Minibinder trials against an Immunity protein 35 domain-containing protein

The target was an Immunity protein 35 domain-containing protein from Streptosporangiaceae, possibly a single domain of it.

Target sequence: MTLDTRYLDERLAYLGGQLRRIDQAIAALSLLAIARRVRTVRPEAVTVGLAWSKDGDCLIPDGYYTADGRRIGYSADGACLDEDLWRSDSWETRLDATLGPYCAELTEINQEVWGAVTDDTDPESGMLLDGATRLKIDEVLAGGEPVLRLTERIMIAWRRWRARTASTSESGH

Starting binder: MSSSSSSSSVIESLARRAFRLFRRFEFRLEFFQKIISDNDGGDDFDDGAEDLIEEVKKLYKSLRDLISIINN

Co-folded model of the target and the binder:
Amino acid sequence: MTLDTRYLDERLAYLGGQLRRIDQAIAALSLLAIARRVRTVRPEAVTVGLAWSKDGDCLIPDGYYTADGRRIGYSADGACLDEDLWRSDSWETRLDATLGPYCAELTEINQEVWGAVTDDTDPESGMLLDGATRLKIDEVLAGGEPVLRLTERIMIAWRRWRARTASTSESGH
Amino acid sequence: MSSSSSSSSVIESLARRAFRLFRRFEFRLEFFQKIISDNDGGDDFDDGAEDLIEEVKKLYKSLRDLISIINN
């Protein structure tokens, strides 16, 4: 019996599609991880700033903000008010380090999910590459609906497809 | 399997695609396991994460089996 290269090509295309779904699920879980970690460290935070790295290849954390748009630890004029921020292992430095890998995964995010949980809170951020994006913590945590339901739907649909495929080849029903 | 040199070239192309997909899948599974480990959060999310790991492990096994067939 010889291998059917068309079958193998179709199978690889299918597995590539499943990897894309998993990438989107990882991005959604990364949003949840970000929101949970920030809520734990700074419950007063309403948004998380996200900015492009210097090389422009991934998002990184860029501040944590209260409902009035003020960066936590700073005055309205930008003066540092929190002495912990002077430390090399400050709460912000540790939180940034924890969130870094999660923020890097957000470029794979489903665009509908992204649109539901971000906001443009900087009046001058209309400039594309220099703009800041704000992640809305409560939208991510809103019972998990936009983020977790997408992730669960992807995984449930994939499990159902796998079960039907396995059942068809073995049971014939 | 076809008996032409075209068939050999197609098989090599499939093997390269499969190998790239395999390496990317390993990298994504490793990071996914890391996120799950770092997110020992609420019960609702832990159940979904365990299901995701299991499904990804099944995909990994299927891909590995396909690569074995191609290289055989």

All structures and binding outcomes described here were computed, not measured.

Trial 1. Asn39Phe was likely a setback, so the starting binder remained the reference. Asn39, in the binder's first helix, lay against target Ala33. The phenylalanine kept that contact and also reached target Leu32 and Arg36. The added contacts did not explain the poorer prediction.

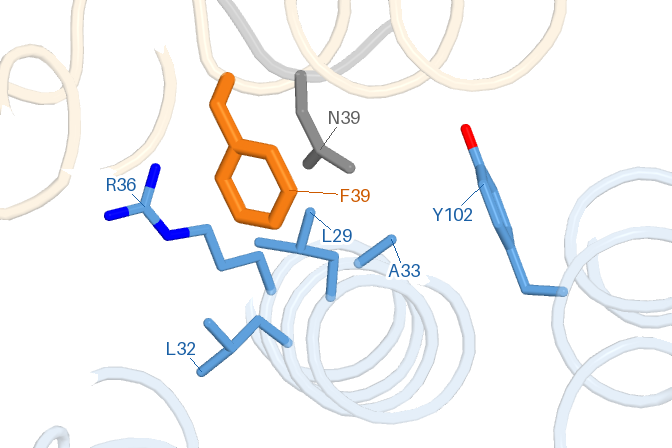
Asn39Phe beside target Leu32, Ala33 and Arg36, with the old side chain gray, the new one orange and target residues blue. Only one of the repeated predictions is pictured each time, with dashes for its possible hydrogen bonds; the text counts only contacts that most of the models share.

Trial 2. Applied together to the reference, Leu14Thr, Phe31Ala and Phe32Lys were predicted to disfavor binding. In the first helix, Leu14 had rested against target Thr5, Leu8, Asp9 and Leu12, Phe31 against Ile26, Pro101 and Glu105, and Phe32 against Ile26 and Leu29. The variant could not be placed reliably. Lost hydrophobic surface was a plausible cause, though no single replacement could be blamed.

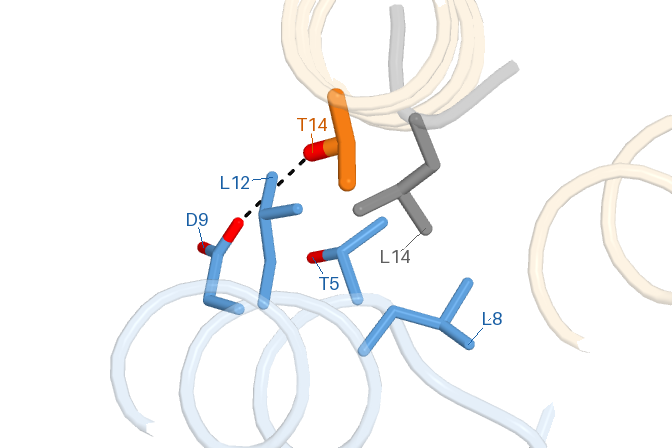
Leu14Thr with target Thr5, Leu8, Asp9 and Leu12.

Trial 3. Under Leu14Lys, the modelled interaction with the target was disfavored. Again no dependable pose emerged. Although target Asp9 offered an opposite charge, lysine was probably a poor substitute for a nonpolar side chain covering target Leu8 and Leu12.

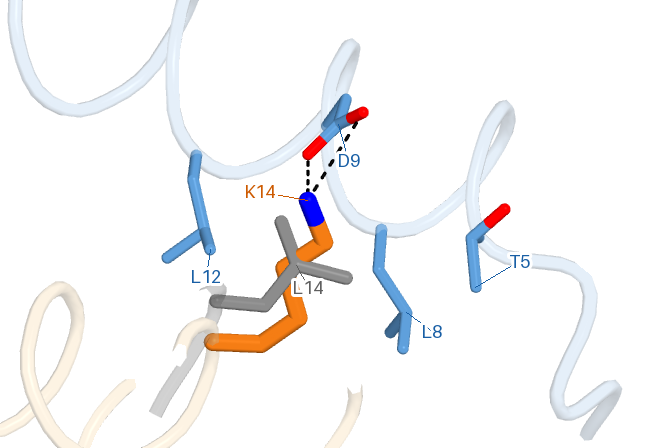
Leu14Lys with target Thr5, Leu8, Asp9 and Leu12.

Trial 4. Predicted engagement of the target by the Leu21Ala variant waned. Leu21, in the first helix, had sat over target Gly16, and with alanine the binder's placement became uncertain. Glycine leaves a hollow on a helix surface, which leucine presumably filled better than a methyl group could.

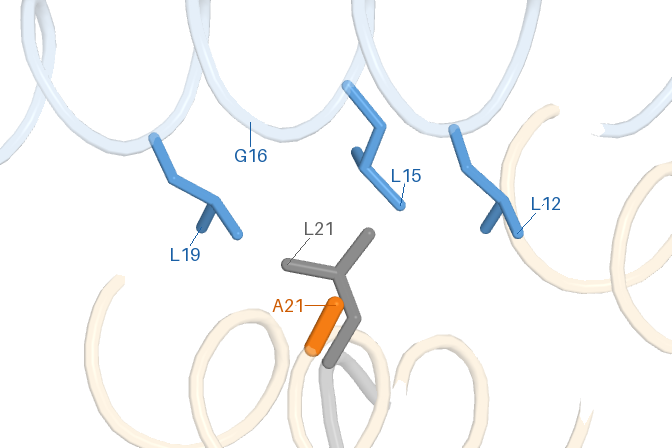
Leu21Ala with target Leu12, Leu15, Gly16 and Leu19.

Trial 5. The takeaway for Phe45Ile, Glu55Gln and Ile70Glu was that predicted binding held about steady, and the reference was retained. Loop residue Phe45 had contacted target Leu32 and Leu148, whereas isoleucine only grazed Thr151. In the second helix, position 55 let go of target Met155 and Trp158, and position 70 of Leu8. The binder shifted, bringing its Phe25 onto target Leu15 and its Phe32 onto target Ala25, which may have offset the losses.

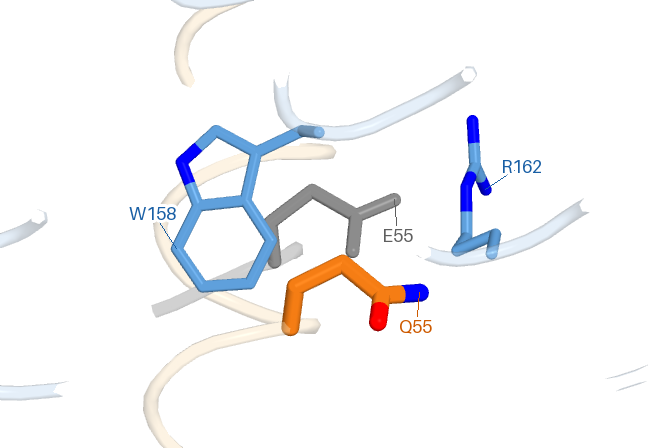
Glu55Gln with target Trp158 and Arg162, the old binder superimposed on the new pose.

Trial 6. Leu14Ser was likely a step backward. Serine formed a hydrogen bond to target Asp9 but gave up leucine's packing against Thr5, Leu8 and Leu12. The polar contact apparently could not make up for the lost nonpolar cover.

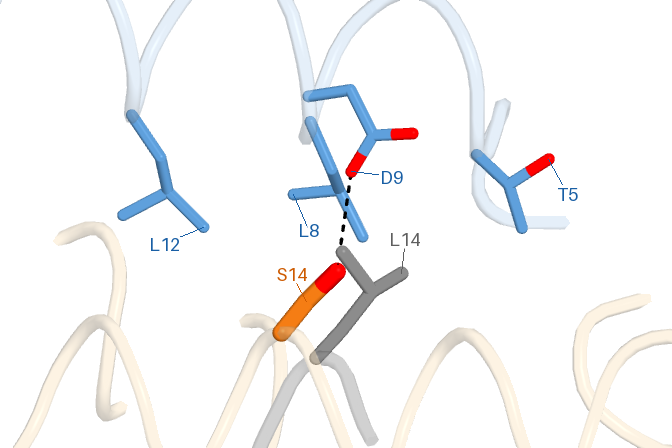
Leu14Ser with target Thr5, Leu8, Asp9 and Leu12.

Trial 7. Applied to the reference, Ile11Leu, Leu14Ile and Arg17Phe disfavored binding in the prediction. Binder position 11 went from brushing target Thr5 to resting on Leu3. Ile14 kept most of leucine's partners but missed target Leu8, while Phe17 stayed on target Leu12 without arginine's salt bridge to Asp9. Either loss could have mattered.

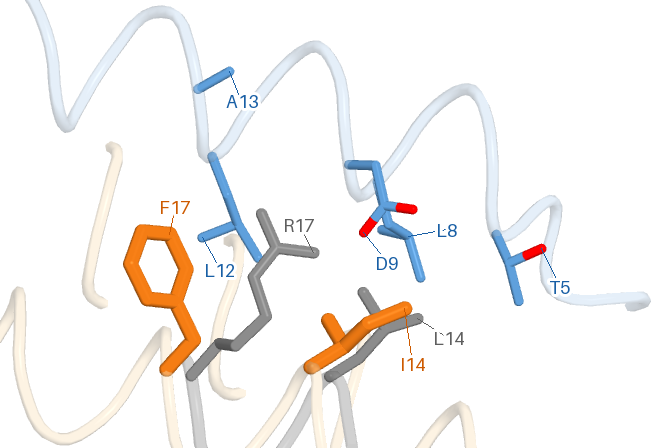
Leu14Ile and Arg17Phe with target Thr5, Leu8, Asp9, Leu12 and Ala13.

Trial 8. With Glu55Gln, Val56Lys and Ile69Phe, interaction with the target was expected to suffer. In the second helix, Glu55 had lain against target Met155 and Trp158, Val56 against Ile22, and Ile69 at the fringe of Leu3. No trustworthy pose was obtained. A charge facing nonpolar Ile22 was a reasonable suspect, but it was not tested alone.

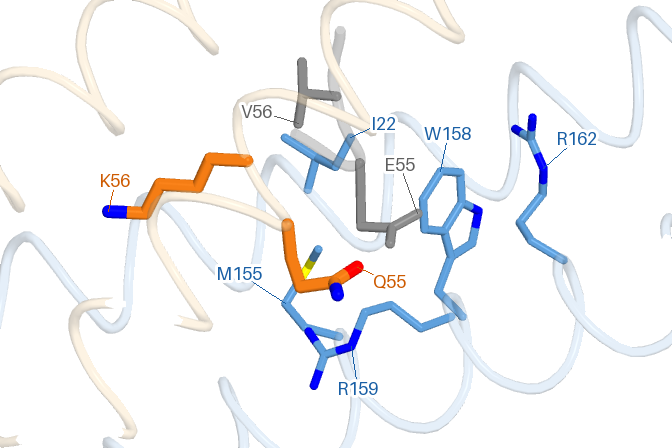
Glu55Gln and Val56Lys with target Ile22, Met155, Trp158, Arg159 and Arg162, the variant superimposed on the earlier pose.

Trial 9. Modelled engagement by the Leu14Trp variant weakened. Tryptophan reached target Leu8 and Leu12 but not Thr5 or Asp9. The pose moved, and despite some new contacts, binder Phe45 left target Leu32 and binder Val56 left target Ile22. Position 14 therefore seemed to need leucine's size and shape as well as its hydrophobicity.

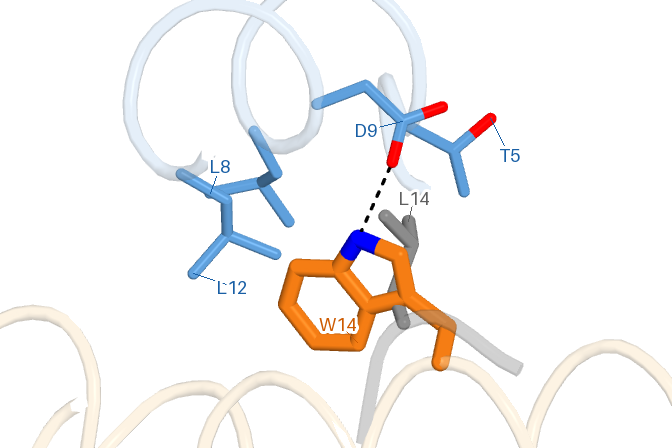
Leu14Trp with target Thr5, Leu8, Asp9 and Leu12.

Trial 10. For Phe25Tyr, Ser62Glu and Leu66Ile, the takeaway was that predicted binding improved, and this variant became the reference. In the first helix, Tyr25 preserved the ring's contacts with target Leu19 and Ile22 and added a hydrogen bond to the backbone of Leu15. In the second, Ser62 had scarcely reached target Arg11, whereas glutamate formed a salt bridge with it and leaned on Leu15. Position 66 traded target Arg11 for Leu8 and Leu12, natural partners for isoleucine. Each change looked chemically well matched, but their contributions could not be separated.

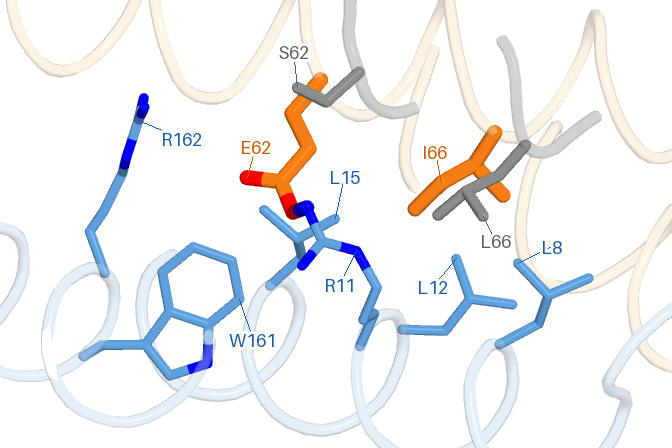
Leu66Ile and Ser62Glu with target Leu8, Arg11, Leu12, Leu15, Trp161 and Arg162.

Trial 11. Asp38Glu was likely a wash and was not kept. Asp38, late in the first helix, had touched and hydrogen-bonded to target Tyr102, while the longer glutamate found no lasting partner. That hydrogen bond appeared dispensable.

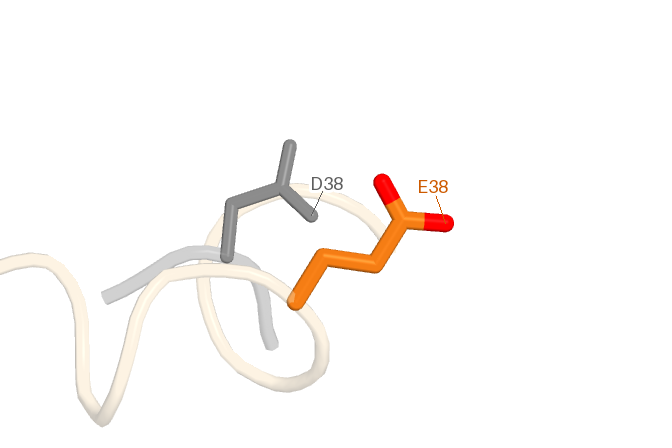
Asp38Glu, the old binder superimposed on the new pose, with no target residue near enough to draw.

Trial 12. Applied to the reference, Arg24Ser was predicted to favor binding, and it was carried forward. Arg24, in the first helix, had formed a salt bridge with target Asp23 in the starting binder, but in the reference it only lay against Leu19. Serine kept that contact, and binder Ile35 gained one with target Leu29. Shedding a long, flexible side chain with no charge partner may have helped, though the contacts gave no firm explanation.

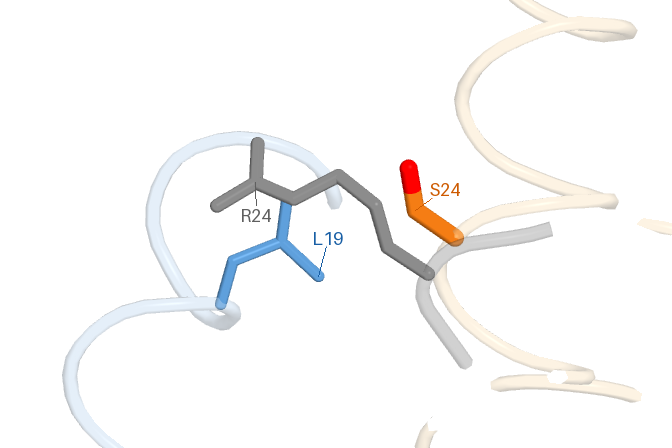
Arg24Ser with target Leu19.

Trial 13. Under Ser2Asp, Asp44Arg and Glu55Gln, the computed interaction was disfavored. Binder loop positions 2 and 44 had no stable target contact before or after. By now Glu55 lay against target Met155, Trp158 and Arg159 and formed salt bridges with Arg159 and Arg162, whereas neutral glutamine retained only Met155. Binder Asn39 also left target Ala33. The lost charge pairing may have contributed, but the effect was not isolated.

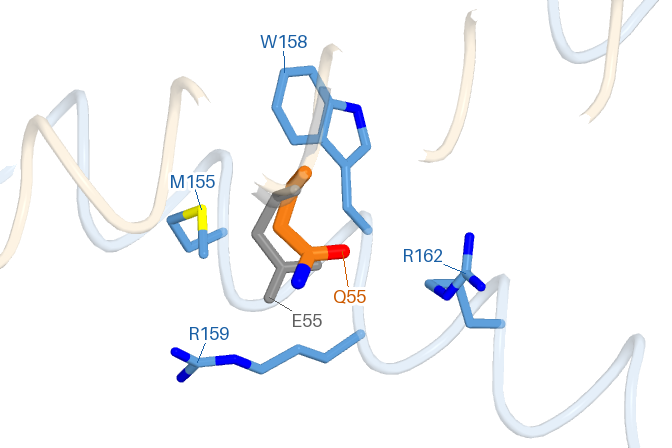
Glu55Gln with target Met155, Trp158, Arg159 and Arg162.

Trial 14. Predicted engagement by the variant carrying Tyr25Leu, Glu55Asp and Ile70Glu fell sharply. Leu25 held only target Leu19, losing Ile22 and the hydrogen bond to Leu15. The shorter Asp55 kept target Trp158 and Arg162 but not Met155 or Arg159. Glu70 hydrogen-bonded to the backbone of target Leu3, which isoleucine had only skimmed. The binder also moved, and its Phe45 left target Leu32 and Arg36. Reduced reach at both 25 and 55 plausibly outweighed the new bonds.

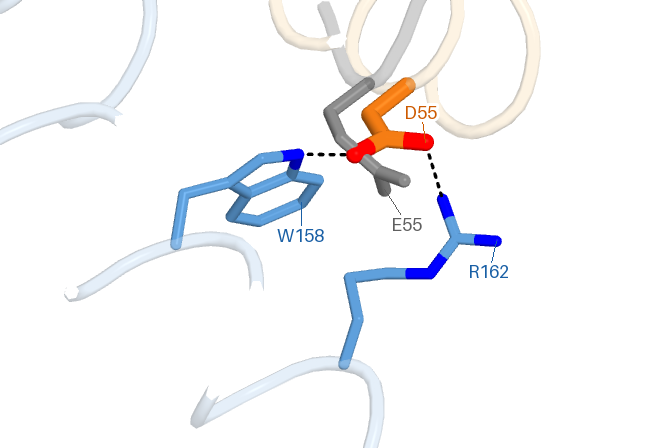
Glu55Asp with target Trp158 and Arg162, the old binder superimposed on the new pose.

Trial 15. The takeaway for Asp44Arg alone was that predicted binding deteriorated. The loop aspartate had no regular target partner, while arginine just reached target Arg36, and binder Asn39 again lost target Ala33. Repulsion between like charges was a possible cause. This replacement could thus also have accounted for some or all of the decline in trial 13.

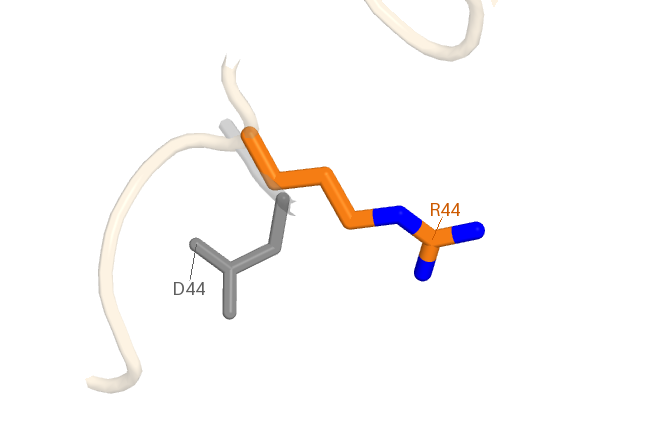
Asp44Arg, with no target residue near enough to draw.

Trial 16. Ala49Asp was likely a setback. Ala49, in the second helix, had nestled against target Leu29. Aspartate made no persistent contact, and binder Phe45 came away from target Leu32 and Arg36. A carboxylate probably suited this nonpolar spot poorly and unsettled the nearby loop.

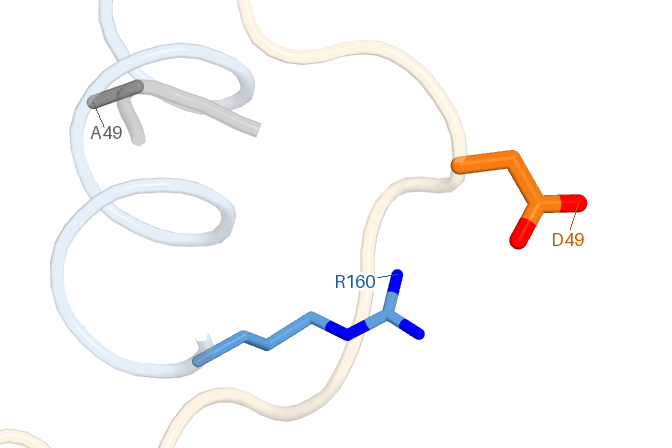
Ala49Asp with target Arg160, the old binder superimposed on the new pose.

The best design was that of trial 12, carrying Arg24Ser, Phe25Tyr, Ser62Glu and Leu66Ile. It was predicted to bind far better than the starting binder, with a confidently modelled interface.

Final binder: MSSSSSSSSVIESLARRAFRLFRSYEFRLEFFQKIISDNDGGDDFDDGAEDLIEEVKKLYKELRDIISIINN

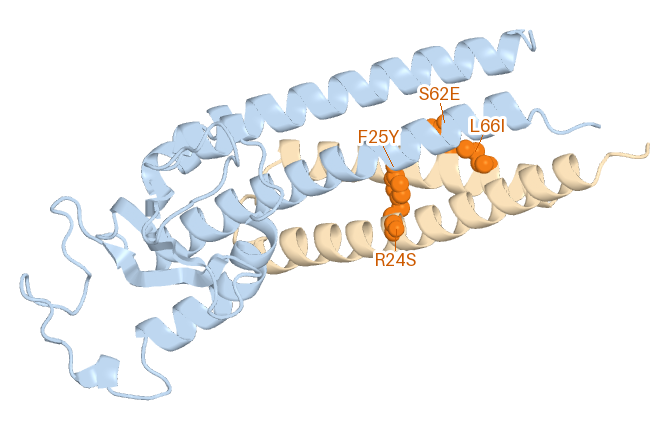
The final complex, with the target pale blue, the binder pale orange and side chains that differ from the start as orange spheres.

The predictions favored two helices covering the target's nonpolar stripe from Leu8 and Leu12 through Leu15, Leu19, Ile22 and Ile26 to Leu29. On the binder, leucine was preferred at 14 and 21, and alanine over aspartate at 49. The best design also used Tyr25, Phe31, Phe32, Phe45, Leu52, Val56, Leu59 and Ile66 for packing, although these were not tested singly. Its charges complemented the flanks, with binder Arg17 and Arg28 meeting target Asp9 and Asp23, binder Glu62 meeting target Arg11, and binder Glu55 meeting target Arg159 and Arg162. Serine was favored over arginine at 24, and either acidic residue served at 38. The predictions argued against polar or oversized residues at 14, a shortened side chain at 21, phenylalanine at 39, arginine at 44 and an acidic side chain facing target Leu29.